Biochemist: The target is a helix-turn-helix domain containing protein from Bacillus: MEADYIMLEQFNHGWSYQQINDFREMWKAGISVENISKVFKRKPQEVILLVYDQAEKRKVSPRSTGLEGL

The starting binder is this nanobody: QLQLVESGGGLVQPGGSLRLSCAASGFNFSSYIMAWVRQPHGKGLEYIATIMGSSGTKYYSDSVKGRFTISRDNAKNTLYLQMNSLKPEDTAMYYCARLDGGTLGTFPYKGQGTQVTVSS

Folding the sequences together gives this model.
Amino acid sequence: MEADYIMLEQFNHGWSYQQINDFREMWKAGISVENISKVFKRKPQEVILLVYDQAEKRKVSPRSTGLEGL
Amino acid sequence: QLQLVESGGGLVQPGGSLRLSCAASGFNFSSYIMAWVRQPHGKGLEYIATIMGSSGTKYYSDSVKGRFTISRDNAKNTLYLQMNSLKPEDTAMYYCARLDGGTLGTFPYKGQGTQVTVSS
């Protein structure tokens, strides 16, 4: 029996380009993942995925405040 | 010195309207993400609305979407909240805030607030 497991499939992976641009501004401003998720009405896990995606694409940089922000 | 001064609150009947203003000084207003938050008596801060600095895009909590409009006038260093179709549940102290770290309970940069009371 082969297990067919796709991680995180329960989360919405889609973002509009407007949200991505606004996410970059919020991230640069040090806003927490929790607050970003409230602004976008998205689960914190979906915002964390966006952080990872944008960092891999070098569109956002690591920050000393991490996911919690300032 | 950074200052945020809210005004425009008051007593209004359900279904009524109010327009809140927030005069900002001491920082480059146009460069910052701005927000409105509210605090019902004896409860924590509730996020209401955000307006982005660069894009001007507006975001709203589900509790106010369709009824409230956030706006800004960068030439006057003023943030606005137009509140329509007010409900008793909207009764709270309203604060404008500069959003540069988080909105929840740790706002070093919010004003003294303006009270909105919605009562029949």

Structural biologist: All the structures and all the effects of changing the sequence are computed predictions, not measurements.

Biochemist: The first round swaps binder serine 55 to methionine. The serine hydrogen-bonds to target Asp22. If I drop this swap, do I miss a better binder?

Structural biologist: No, predicted binding is about the same. Methionine only grazes target Gln18, Asp22 and Glu25, so the serine's bond seems dispensable.

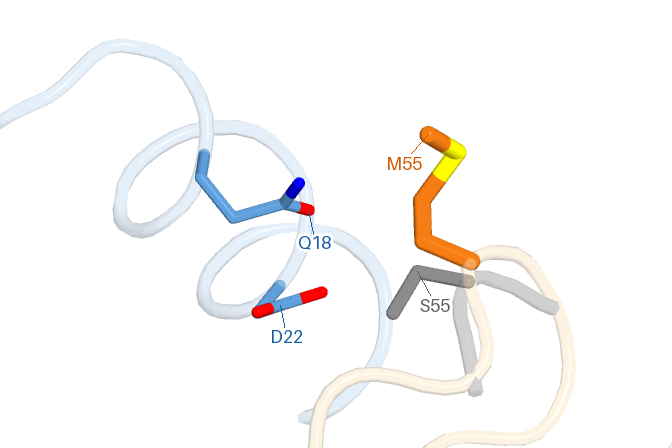
Serine 55 to methionine, with the old side chain gray, the new one orange, and target Gln18 and Asp22 blue. In every panel, a dashed line is a polar contact in that particular model; the text follows the consensus of the predictions, so the two can differ.

Biochemist: Binder Tyr59 hydrogen-bonds to target Asp22 and rests against it, Val39 and Phe40. Is the binder improved by tyrosine 59 to proline?

Structural biologist: It appears not; predicted binding worsens sharply, and no reliable pose emerges. Proline removes both ring and hydroxyl, and may also distort the strand.

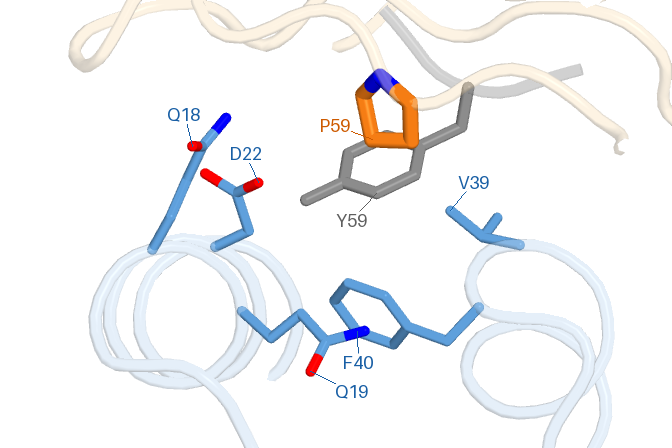
Tyrosine 59 to proline, with target Asp22, Val39 and Phe40.

Biochemist: Binder Ser54 hydrogen-bonds through its backbone to target Glu25. Is serine 54 to phenylalanine beneficial, detrimental or neutral?

Structural biologist: Neutral, by prediction. The backbone bond survives, probably because it needs no particular side chain, and the ring leans on Glu25 without evident benefit.

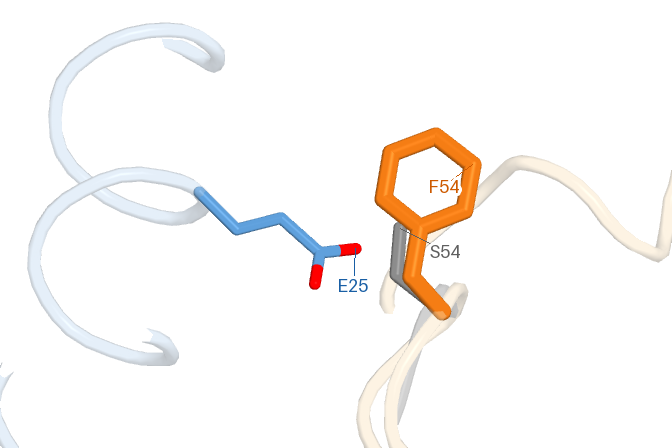
Serine 54 to phenylalanine, with target Glu25.

Biochemist: Binder Met52 lies against target Asp22, Glu25 and Met26. What does methionine 52 to arginine do to the interaction?

Structural biologist: It greatly loosens the modelled interaction, leaving no trustworthy pose. Despite the acids nearby, a bulky charged group may fit poorly beside target Met26.

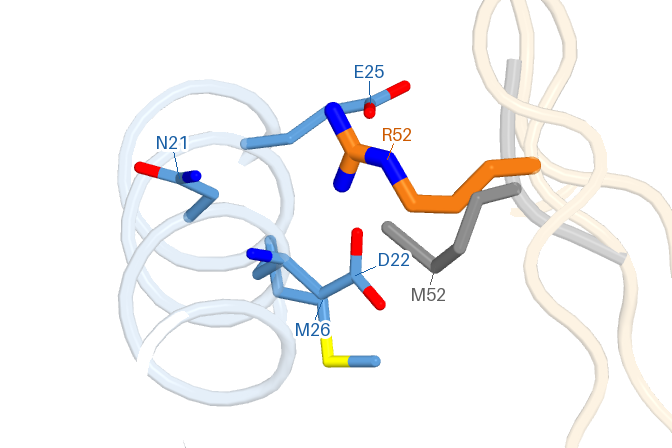
Methionine 52 to arginine, overlaid on the earlier pose, with target Asp22, Glu25 and Met26.

Biochemist: Back to binder Tyr59, which touches target Asp22, Val39 and Phe40. In which direction does tyrosine 59 to methionine push binding?

Structural biologist: Steeply downward in the prediction, with the binder's placement uncertain. Methionine suits a strand and is hydrophobic, so I infer that the ring, its hydroxyl or both matter.

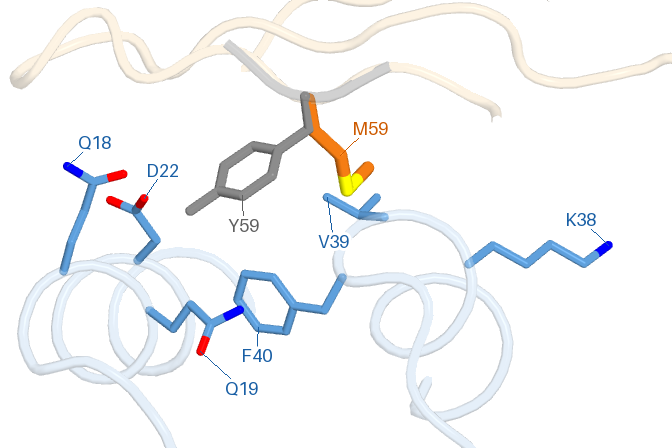
Tyrosine 59 to methionine, overlaid on the earlier pose, with target Asp22, Val39 and Phe40.

Biochemist: Binder Thr57 touches target Gln18 and, like Tyr59, hydrogen-bonds to target Asp22. Does threonine 57 to arginine, with tyrosine 59 to arginine, improve or worsen binding?

Structural biologist: It worsens predicted binding severely, and there is no dependable pose to inspect. Losing the tyrosine could be enough, but this round cannot separate the swaps.

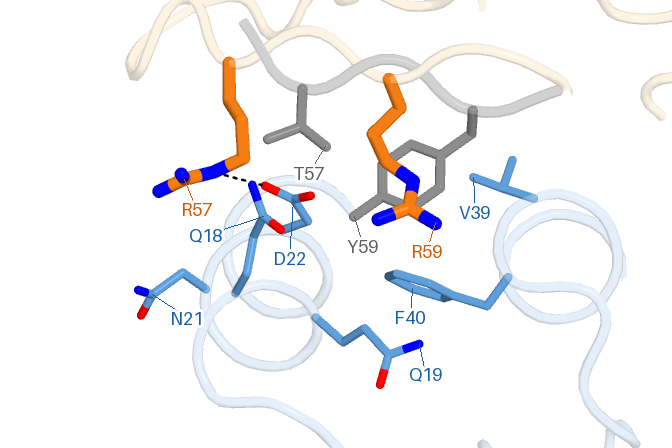
Threonine 57 and tyrosine 59 each to arginine, with target Gln18, Asp22, Val39 and Phe40.

Biochemist: Methionine 52 to valine changes the binder residue lying against target Asp22, Glu25 and Met26. Would dropping it mean missing a better binder?

Structural biologist: No, drop it; computed binding declines, though less than with arginine. The new contacts are unclear, but short, branched valine probably lacks methionine's reach.

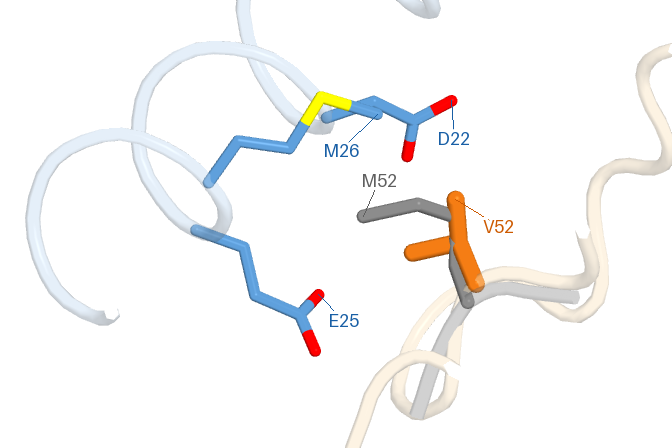
Methionine 52 to valine, with target Asp22, Glu25 and Met26.

Biochemist: Binder Asp100 only brushes target Ala29 and Leu70. Is aspartate 100 to glycine an improvement?

Structural biologist: It appears not; the prediction hardly changes. Glycine just skims target Ile31, suggesting that the aspartate contributes little.

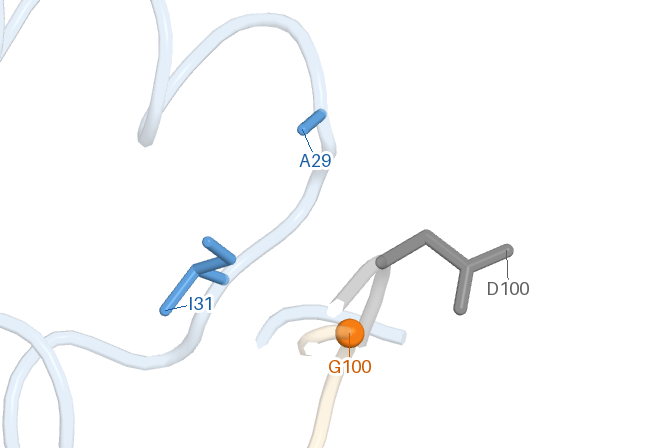
Aspartate 100 to glycine, with target Ala29 and Ile31.

Biochemist: Binder Ser55 and Tyr59 both hydrogen-bond to target Asp22. Choose a label for serine 55 to tyrosine plus tyrosine 59 to arginine: beneficial, detrimental or neutral.

Structural biologist: Strongly detrimental, as modelled, with no credible pose. A tyrosine at 55 apparently cannot make up for the one lost at 59, although neither swap is isolated here.

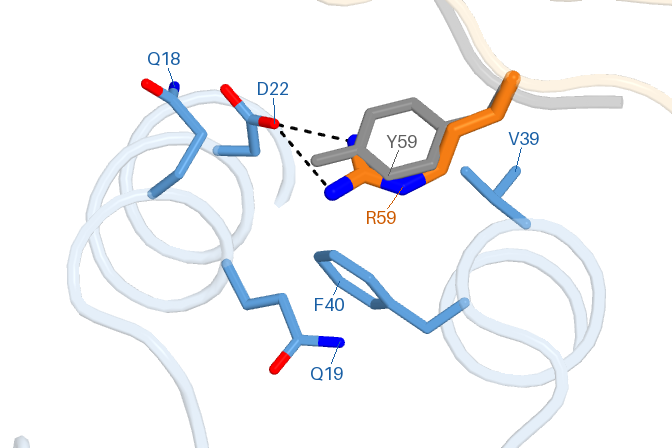
Tyrosine 59 to arginine, with target Asp22, Val39 and Phe40.

Biochemist: Binder Gly53 makes a backbone hydrogen bond to target Glu25, and binder Leu104 sits against target Glu34 and Lys38. Say what glycine 53 to serine with leucine 104 to isoleucine does.

Structural biologist: Nothing notable; the predicted interaction holds. Serine keeps the backbone bond and adds a side-chain bond to Glu25, while isoleucine shifts to target Asn35. The added bond may merely replace one with water.

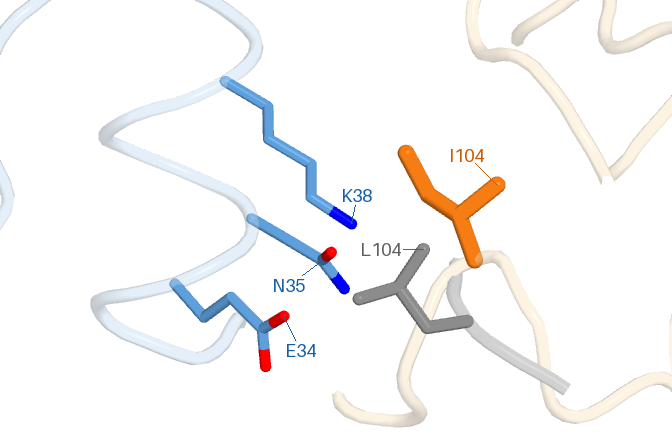
Leucine 104 to isoleucine, with target Glu34, Asn35 and Lys38.

Biochemist: Binder Ile33 nestles against target Glu25 and Met26, and the backbone of binder Ser54 bonds to that glutamate. Does isoleucine 33 to phenylalanine, with serine 54 to threonine, improve or worsen binding?

Structural biologist: It makes predicted binding far worse, without a convincing pose. Since position 54 tolerates phenylalanine, I suspect crowding at 33, but threonine could contribute.

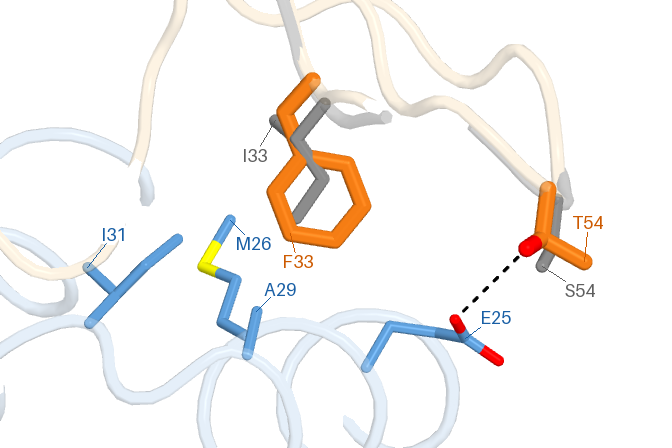
Isoleucine 33 to phenylalanine and serine 54 to threonine, with target Glu25, Met26, Ala29 and Ile31.

Biochemist: The parent sequence is still the starting one, its Leu104 against target Glu34 and Lys38. Which way does leucine 104 to lysine push binding?

Structural biologist: Upward, in the prediction, so Lys104 joins the parent sequence. The lysine has no consistent partner on the target, so the contacts don't explain the gain.

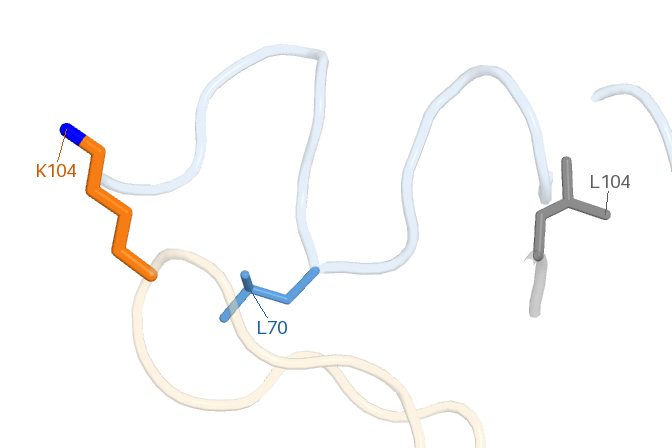
Leucine 104 to lysine, with the old binder overlaid on the new pose and target Leu70 shown.

Biochemist: Binder Thr57 now touches and hydrogen-bonds to target Gln18, while Ser54 keeps its backbone bond to target Glu25. If I drop serine 54 to lysine with threonine 57 to histidine, do I miss a better binder?

Structural biologist: Yes, keep the pair; it is predicted to bind better, and both enter the parent sequence. Lys54 retains the backbone bond and lies along Glu25. His57 touches target Gln18 and Asp22 and hydrogen-bonds to the latter. Elsewhere, binder Lys104 meets target Glu68, and binder Phe107 meets target Asn35 and Lys38. Both swaps plausibly suit the acidic helix, but neither can take sole credit.

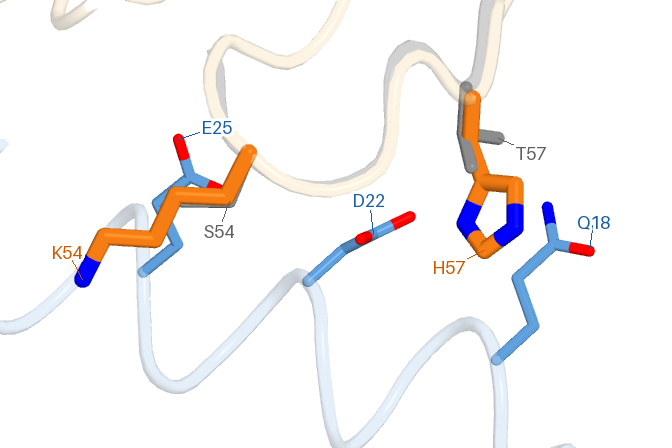
Serine 54 to lysine and threonine 57 to histidine, with target Gln18, Asp22 and Glu25.

Biochemist: Binder Lys104 now forms a salt bridge with target Glu68. Is the binder improved by lysine 104 to glutamate?

Structural biologist: It appears not; computed binding is much the same, so lysine stays. Glutamate loses the bridge and scarcely reaches target Glu34. Since either charge serves, the earlier gain may reflect a preference for polar over hydrophobic side chains here.

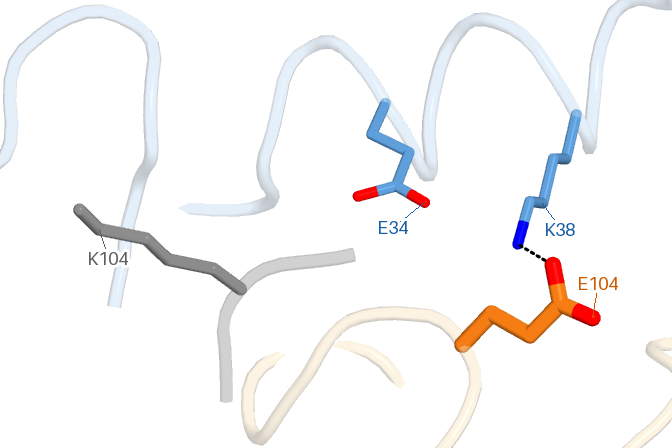
Lysine 104 to glutamate, with the old binder overlaid on the new pose and target Glu34 and Lys38 shown.

Biochemist: Binder Gly102 grazes target Leu70, and binder Thr103 has no regular partner. Is glycine 102 to isoleucine with threonine 103 to phenylalanine beneficial, detrimental or neutral?

Structural biologist: Neutral, as predicted, and neither is kept. Both only brush target Asn35, and the backbone bond from binder Gly101 to target Ala29 disappears. The added bulk seems to find no pocket.

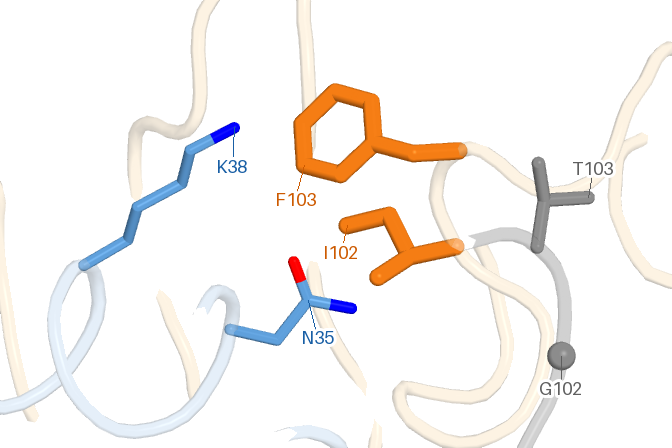
Glycine 102 to isoleucine and threonine 103 to phenylalanine, with the old binder overlaid on the new pose and target Asn35 and Lys38 shown.

Biochemist: Binder Phe107 rests on target Asn35, Lys38 and Val39. What does phenylalanine 107 to tyrosine do to the interaction?

Structural biologist: It tightens the predicted interaction and is carried forward. Tyrosine trades that packing for a hydrogen bond to Asn35. Binder Leu99 also reaches Asn35, and the backbone of binder Gly102 bonds to target Ser32 and Asn35, while the contacts from Gly101 to target Ala29 and Lys104 to target Glu68 go. The hydroxyl may help reseat the loop around the asparagine.

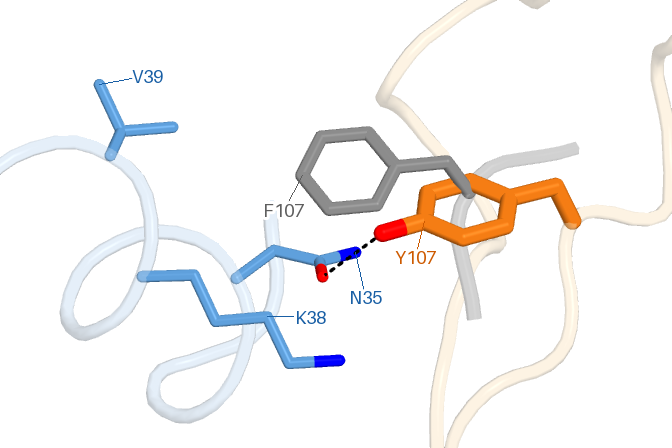
Phenylalanine 107 to tyrosine, with target Asn35, Lys38 and Val39.

Biochemist: Which design comes out best overall?

Structural biologist: The one carrying Lys54, His57, Lys104 and Tyr107: QLQLVESGGGLVQPGGSLRLSCAASGFNFSSYIMAWVRQPHGKGLEYIATIMGKSGHKYYSDSVKGRFTISRDNAKNTLYLQMNSLKPEDTAMYYCARLDGGTKGTYPYKGQGTQVTVSS

Its predicted binding is far better than the starting nanobody's, with moderate confidence in the modelled interface.

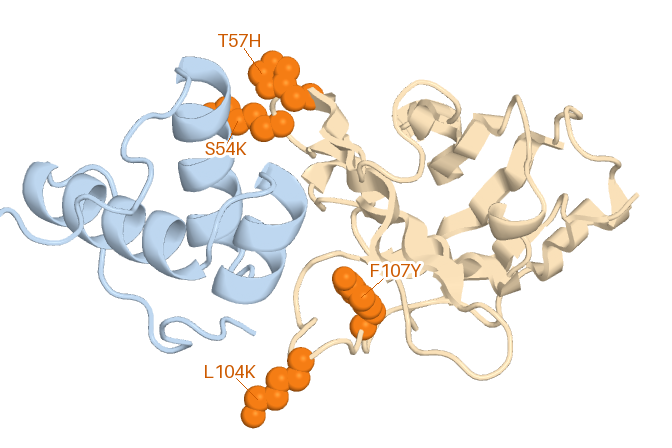
The whole final complex, with the target pale blue, the binder pale orange and side chains that differ from the start as orange spheres.

Biochemist: So what does this target want from a binder?

Structural biologist: The predictions favor a core of binder Tyr59, bonding to target Gln18 and Asp22 while covering Val39 and Phe40, and a long, flexible, uncharged Met52 against target Asp22, Glu25 and Met26. Binder position 33 probably needs a modest aliphatic side chain such as isoleucine.

Around that core, they favor the binder's Lys54 and His57 as a pair along the acidic helix, a polar residue at 104, and a tyrosine at 107 bonding to target Asn35. The single swaps at binder positions 54, 55 and 100 matter little, as does extra bulk at 102 and 103. They argue against replacing Tyr59, shortening Met52, probably enlarging Ile33, and putting arginine into the core just because the target has acids nearby.